# Tuning a nanobody against a DUF4440 protein

The starting design is a nanobody that rests mainly on CDR3, with CDR1 and CDR2 alongside it. Its target is a DUF4440 domain-containing protein from Chromadorea, possibly just one domain of it. All structures and effects here come from computation, and no experiment has confirmed them.

Target sequence: MSGLEQEIKNRQVELAKPFNAGNAAGVAEFYDPDCTMISASGKLVKGREGVEEVYQEYLDGGVMNSKNTTEEVNGSSDWAFERGNYQMEIDRGTVGGGYLLVWKKVNGTWLIHNECFTAPSPASG

Starting nanobody: QVQLVESGGGLVQAGGSLRLACIASGRTFSLYSMAWFRQAPGKEREFVAAISFNGDKTYYGESVKGRFTISRDNAKNTVYLQMNRLKPEDTAVYFCAAEIIGFLRSLERGNAEFWGQGTQVTVSS

Computed backbone of the complex, before any changes:
Amino acid sequence: MSGLEQEIKNRQVELAKPFNAGNAAGVAEFYDPDCTMISASGKLVKGREGVEEVYQEYLDGGVMNSKNTTEEVNGSSDWAFERGNYQMEIDRGTVGGGYLLVWKKVNGTWLIHNECFTAPSPASG
Amino acid sequence: QVQLVESGGGLVQAGGSLRLACIASGRTFSLYSMAWFRQAPGKEREFVAAISFNGDKTYYGESVKGRFTISRDNAKNTVYLQMNRLKPEDTAVYFCAAEIIGFLRSLERGNAEFWGQGTQVTVSS
Repeated sequence: MSGLEQEIKNRQVELAKPFNAGNAAGVAEFYDPDCTMISASGKLVKGREGVEEVYQEYLDGGVMNSKNTTEEVNGSSDWAFERGNYQMEIDRGTVGGGYLLVWKKVNGTWLIHNECFTAPSPASG
Repeated sequence: QVQLVESGGGLVQAGGSLRLACIASGRTFSLYSMAWFRQAPGKEREFVAAISFNGDKTYYGESVKGRFTISRDNAKNTVYLQMNRLKPEDTAVYFCAAEIIGFLRSLERGNAEFWGQGTQVTVSS
């Protein structure tokens, strides 16, 4: 496991904490202020405020135990990409999909600058 | 991936009631926020109501607030619009729309991934 991969995995572990504690604003702090999140339908969500709204809707709906599993990390200097799978628990079971994140190191801290993810589906479908 | 089919439209006298239904096909219906829009001849499409994926939050356009109620039954993959105290101004084609969890605000603005074909509601004076 590369040092870069471990750094990104560590950020994912830390990001899960505010989510699992019901803190959407805390999750949004892991995003670069000028970030973009791209939904499976191509919708654009911009900035920390937009990201917070997405996560708040998840939390208001009772989504629990969000987990991101890193599969690939590579990059150079202040930029890294991460590909992986996400899972979320909802009242009807576990759903998940794939994601691609672009991380940017800003003042020594890795922040999510771009996010794209697939539509959630049942985990063992 | 999600197909939406509206029903329940028709002709009704002013002051009457109608209940629209929108049946969704798709394995992940419970992960979609749902909305109703309407469009009268010669007018722009107007937001009517929206409901979050789990049904806990509902939103209404000012012209229908207090008269219309949106609800959903995730076991039947169906969203409903109960329309009471109907006015001739409510005459329009009513469309069901869907957008993935986290994007309810985008849905309210008319940016939906999936749209139904519409059902006609005609309110006579």

Residues are numbered sequentially along each chain, not by an antibody scheme.

The binder gathers around E57 on a target helix, hydrogen bonding to it through S33 and the backbone of G102, F103 and L104. Binder F103 lies between that helix and the target's strands, while binder E99 pairs with target K43 and binder R105 with target E53. CDR2 covers the helix end at target D60 and G61.

Each trial mutates the parent sequence, the best design up to that point.

## The CDR3 base and the helix flank

Trial 1 combines E99→K and F103→Y in CDR3. All told, the variant is predicted to bind much more weakly. In the parent, E99 hydrogen bonds to target S41 and forms a salt bridge with K43, while F103 sits against target S39, V45, V54 and F117. The variant has no reliable pose, so its contacts are unknown. Lysine may repel target K43, or the tyrosine hydroxyl may suit these largely nonpolar surroundings poorly. Neither mutation is kept.

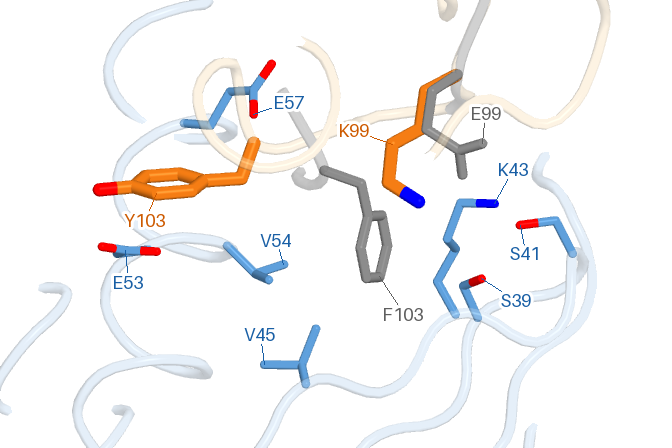
F103→Y and E99→K laid onto the parent's pose near target K43, V45 and E57, with old side chains gray, new ones orange and target residues blue. Each close-up shows one of several predicted models, with close polar atoms joined by dashes; the text counts only contacts that most of the models share.

Trial 2 pairs D56→N in CDR2 with R105→T in CDR3. This variant is expected to come out far behind the parent sequence. D56 only grazes target D60, whereas R105 forms a salt bridge with target E53 that a short, neutral threonine cannot make. That loss is a plausible cause, but the variant cannot be placed with confidence and the mutations are not separated. The parent stays.

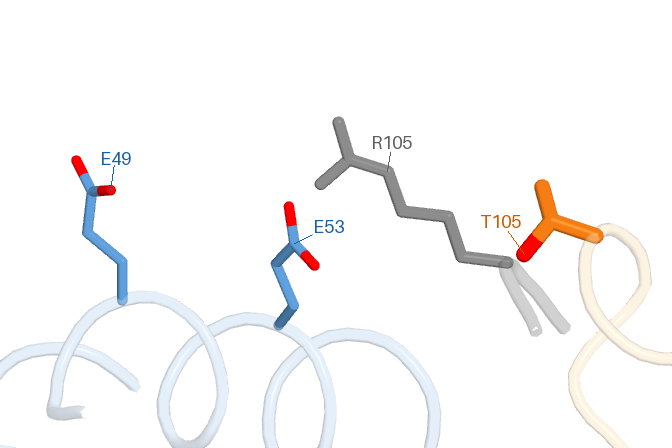
R105→T beside target E49 and E53.

Trial 3 makes S52→I in CDR2 and I100→E in CDR3. Judged against the parent sequence, the variant's predicted hold is far firmer. S52 hardly reaches target E57, but isoleucine packs against target D60 and G61. Position 100 trades a nonpolar contact with target P120 for hydrogen bonds to target S39, S41 and the backbone of A40 and S41. A carboxylate suits such a loop, where hydroxyls and backbone amides can donate hydrogen bonds. Binder F53 also gains contact with target V63. Either mutation could drive the gain, and both are carried forward.

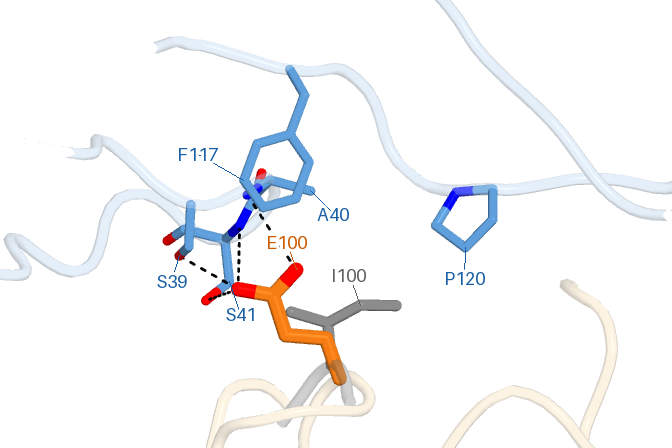
I100→E among target S39, A40, S41, F117 and P120.

Trial 4 makes E99→N alone. Applied to the parent sequence, it is predicted to favor binding. Asparagine still touches target K43 but gives up the salt bridge and the hydrogen bond to target S41. Binder F53 gains contact with target E57, while binder R105 loses its salt bridge to target E53. These contacts do not readily explain the gain. With E100 now next door, a neutral residue may relieve crowding of negative charge. N99 joins the parent sequence.

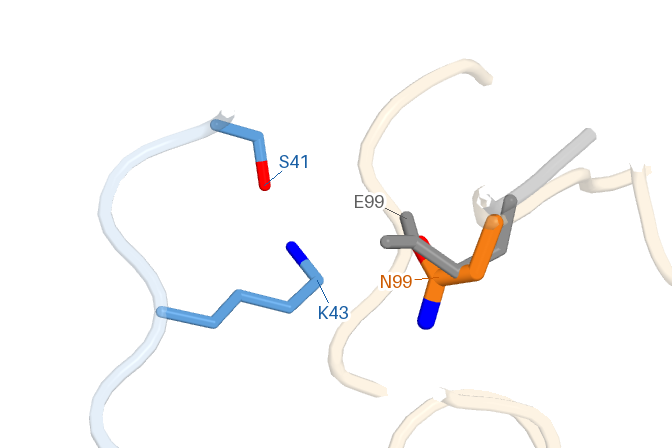
E99→N next to target S41 and K43.

## The helix face around target E57 and Y58

Trial 5 combines I52→D with R109→Q in CDR3. The variant is one to drop, with much weaker predicted binding. In this parent, I52 lies against target E57 and D60, and R109 forms a salt bridge with target E53. Neither replacement holds a steady contact. Aspartate is probably repelled by the acidic helix, and glutamine has no charge to offer it. Binder R105 regains target E53, but binder S33 loses its bond to target E57 and binder K57 its salt bridge to target D60.

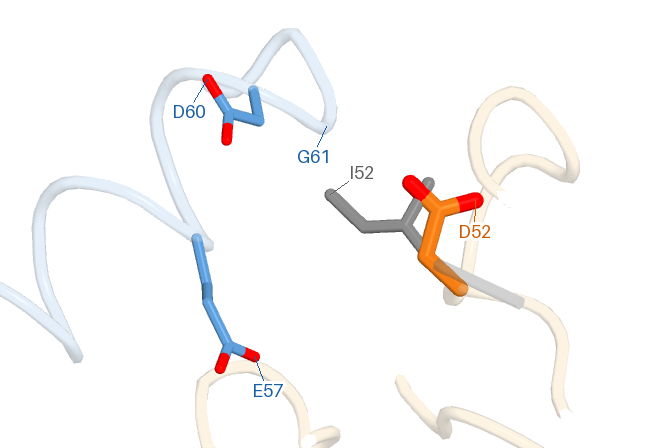
I52→D with target E57, D60 and G61.

Trial 6 makes I101→V in CDR3. Swapped into the parent sequence, it is predicted to impair binding. Isoleucine touches target Y58 and M88, whereas valine keeps Y58 and meets P120 in place of M88. The side chain is only a methylene smaller, which suggests that this nonpolar spot is sensitive to reach and shape. I101 stays.

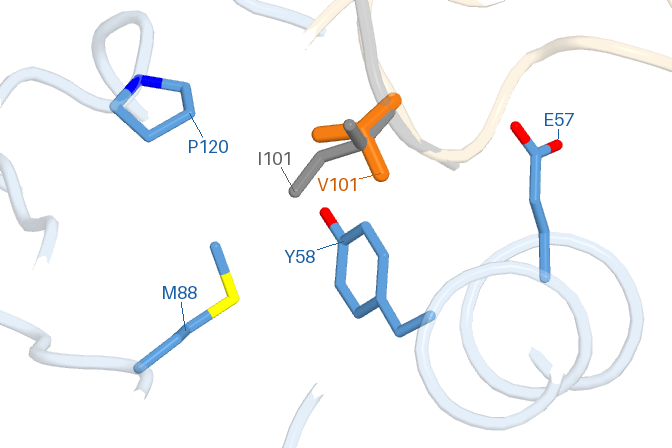
I101→V near target Y58, M88 and P120.

Trial 7 pairs I52→S with F53→W in CDR2. All told, the modelled binding is much weaker. Serine loses the isoleucine's packing on target E57 and D60. Tryptophan keeps target G61 but exchanges E57 and V63 for I90 and R92. Binder S33 and G102 both lose their hydrogen bonds to target E57, although the R105 backbone gains one. A smaller residue beside a larger one may shift the loops on the helix. The parent is unchanged.

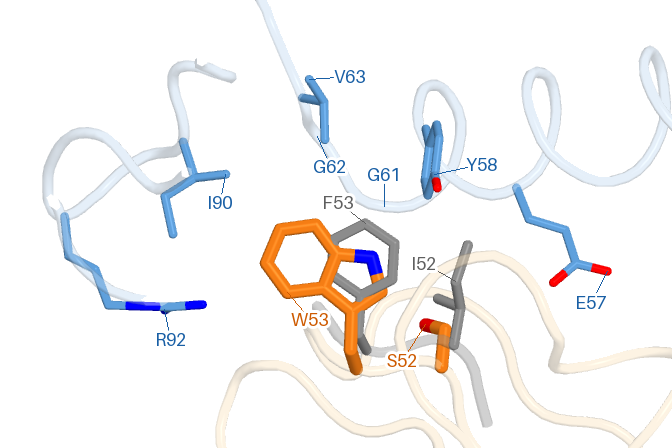
F53→W and I52→S with target E57, G61, V63, I90 and R92.

Trial 8 makes I101→F and R109→E. This variant is expected to finish well behind the parent sequence. Phenylalanine retains target Y58 and M88 and adds P120, while glutamate abandons the salt bridge to target E53. Putting like charges near each other is the likelier problem, though the ring may also fit poorly. Both mutations are discarded.

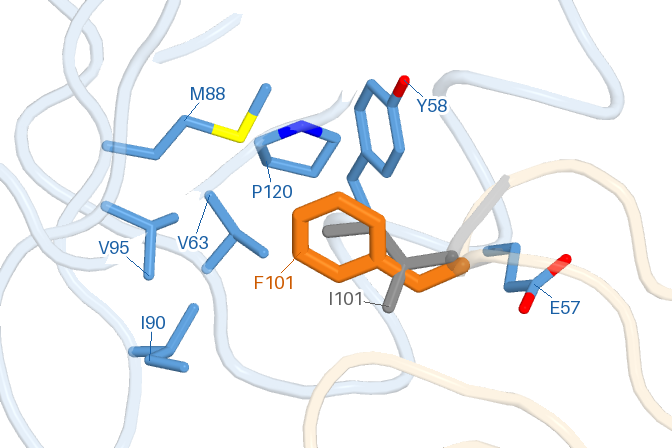
I101→F among target Y58, M88, I90 and P120.

## The target's D91 loop and the center of the site

Trial 9 combines D56→R with F103→L. Against the parent sequence, the variant's computed hold is firmer. Where D56 merely brushes target D60, arginine lies along target G61 and forms a salt bridge with D91, a natural match for this acidic edge. Binder N54 also gains a hydrogen bond to target D91, and binder F53 moves from target V63 to I90. Leucine keeps target K43 and the backbone bond to E57, but gives up S39, V45, V54 and F117. The new charge pair is an appealing explanation, though leucine's share is unknown. Both mutations are carried forward.

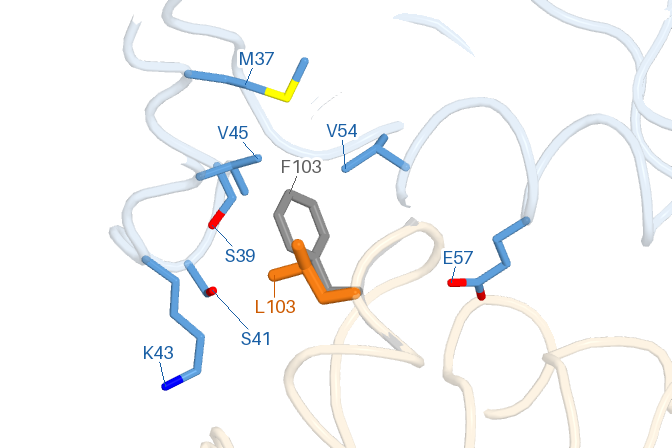
F103→L with target S39, K43, V45, V54 and E57.

Trial 10 makes N54→D and G102→R. Applied to the parent sequence, the pair is predicted to disfavor binding strongly. N54 hydrogen bonds to target D91 and the G61 backbone, and G102 bonds through its backbone to target E57. No trustworthy pose emerges for the variant. Aspartate would face the negative charge of target D91, and arginine may not fit where glycine sits. Neither is kept.

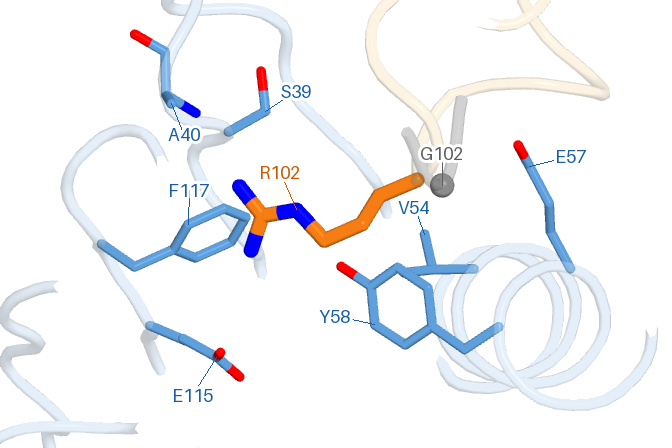
G102→R laid onto the parent's pose near target V54, E57, Y58 and F117.

Trial 11 pairs S33→H in CDR1 with L104→R in CDR3. This variant is also set aside, since its predicted binding is far worse. Histidine loses the serine's hydrogen bond to target E57. Arginine preserves the backbone bond to that residue, but loses the leucine's packing and forms no salt bridge. Binder I52, F53 and N54 each lose packing on the helix, so the bulkier residues may push CDR2 out of position.

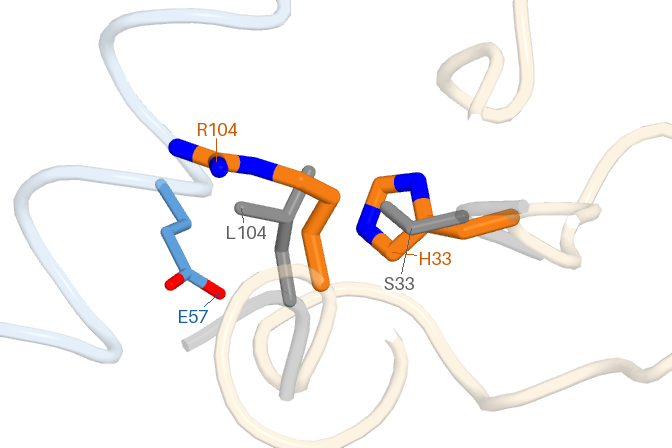
L104→R and S33→H around target E57.

## CDR1, CDR2 and the CDR3 tip

Trial 12 makes L31→F in CDR1 and I52→R. Swapped into the parent sequence, these mutations are expected to impair binding severely. Phenylalanine extends the leucine's contact with target P120 to I90, V95 and P122. Arginine keeps target D60 and adds a salt bridge to E57. Both look attractive, yet binder S33 and F53 lose target E57 and binder N54 loses its packing on target G61. The new contacts may come at the cost of a better existing arrangement. The parent stays.

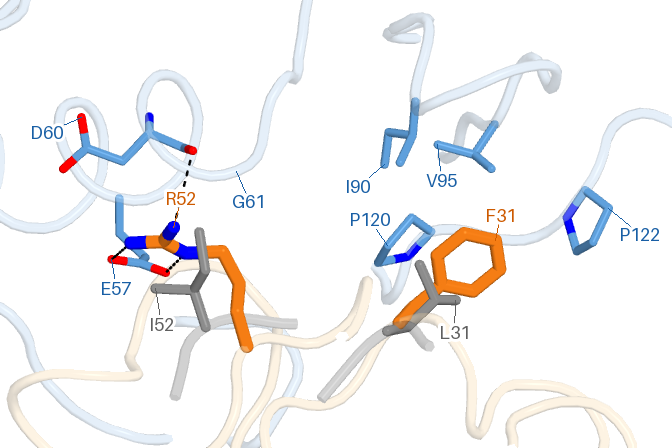
L31→F and I52→R with target E57, D60, I90, V95 and P120.

Trial 13 restores two starting residues, I52→S and L103→F. All told, the variant is computed to bind much more weakly. Phenylalanine recovers target S39, V45 and V54, but serine lets go of target D60, and binder S33 and F53 again lose target E57. The pattern resembles trial 7 and hints that I52 helps seat its neighbors, although serine is not tried alone. Both reversions are rejected.

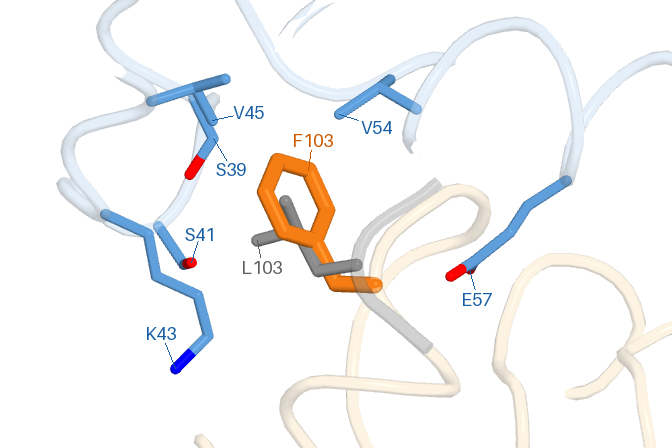
L103→F near target S39, K43, V45, V54 and E57.

Trial 14 combines F53→Y with I101→L. The prediction puts this variant far behind the parent sequence. Tyrosine gains a hydrogen bond to the target's G61 backbone and keeps I90, but leaves E57. Leucine retains target Y58 and adds P120. Meanwhile, binder S33 loses its bond to target E57, and binder I52 slides from target D60 to G61. Even conservative mutations seem able to disturb the fit here, and neither is carried forward.

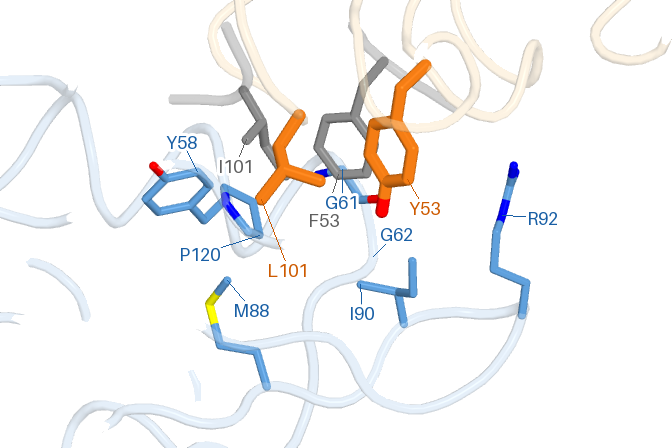
F53→Y and I101→L with target Y58, G61, I90 and P120.

Trial 15 makes S33→R and F53→P. Compared with the parent sequence, the variant's modelled hold is far looser. S33 normally bonds to target E57, and F53 covers target E57, G61 and I90. The variant's placement is too uncertain to read. Arginine may be too long despite its complementary charge, while proline removes the aromatic ring and constrains the loop. The parent is retained.

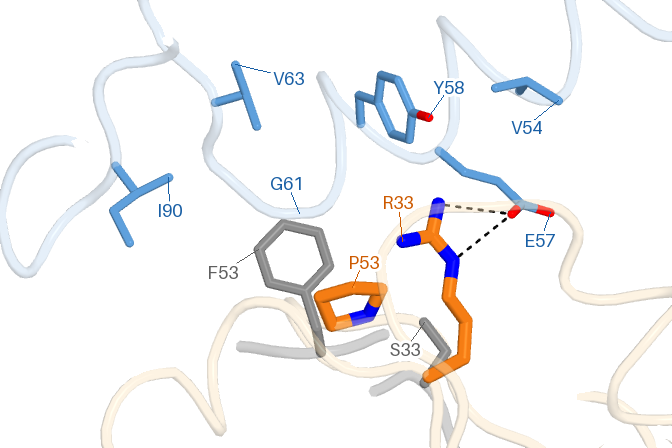
F53→P and S33→R near target E57, Y58, G61 and I90.

Trial 16 pairs G102→H with L103→F. Applied to the parent sequence, the mutations are predicted to disfavor binding heavily. Both positions keep their backbone bonds to target E57. Histidine adds packing on target V54, Y58 and F117 and a hydrogen bond to Y58, while phenylalanine adds target S39 and V45. However, binder E100 loses its bond to the target's A40 backbone, binder N111 its bond to target K43, and binder F53 its contact with target E57. Adjacent rings may overfill the space, and neither is kept.

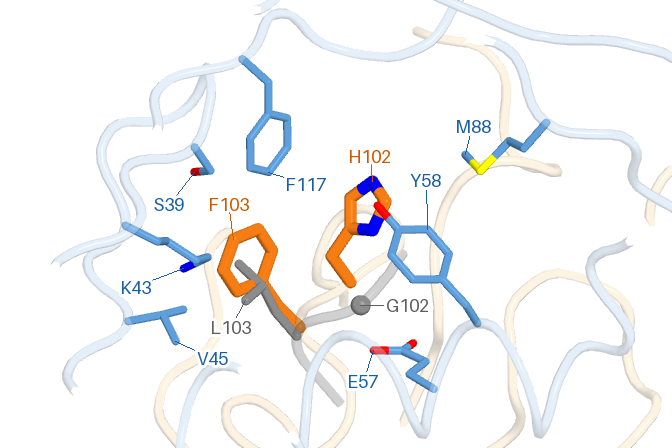
L103→F and G102→H among target K43, V45, E57, Y58 and F117.

## What the target wants

The best design comes from trial 9 and carries S52→I, D56→R, E99→N, I100→E and F103→L. It has a confidently modelled interface and is predicted to bind far better than the starting nanobody.

Final sequence: QVQLVESGGGLVQAGGSLRLACIASGRTFSLYSMAWFRQAPGKEREFVAAIIFNGRKTYYGESVKGRFTISRDNAKNTVYLQMNRLKPEDTAVYFCAANEIGLLRSLERGNAEFWGQGTQVTVSS

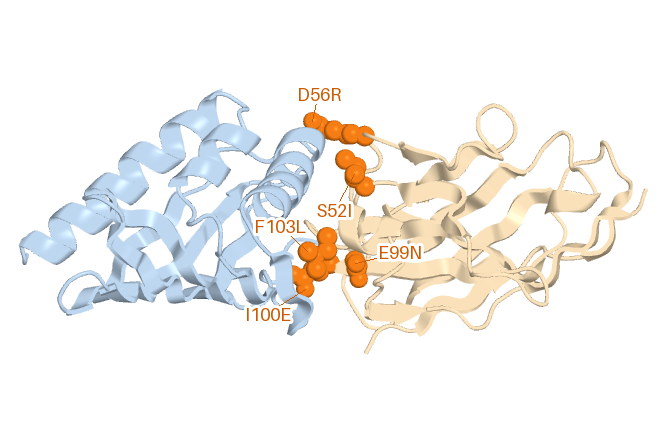
The final complex, with the target pale blue, the binder pale orange and side chains that differ from the start as orange spheres.

The predictions favor a binder built around target E57, with a small hydrogen-bonding serine at 33 and the backbone of 102 to 104 held close. Nonpolar I52, F53 and I101 cover the helix, and glycine at 102 with leucine at 103 appears to leave enough room. Only the preference for isoleucine over valine at 101 and for asparagine over glutamate at 99 rests on single mutations, so the other assignments are less certain.

Around this center, the predictions favor matched polar groups. Binder R56 and N54 meet target D91, binder K57 meets target D60, and binder R105 and R109 lie by target E53. Binder E100 accepts hydrogen bonds from the target's A40–S41 loop, beside a neutral N99.

The choices to avoid appear to be acidic residues facing the target's acidic helix or D91, bulky residues at 33 or 102, and serine at 52. Extra contacts are not enough by themselves, and the predictions favor designs that keep the arrangement around target E57 intact.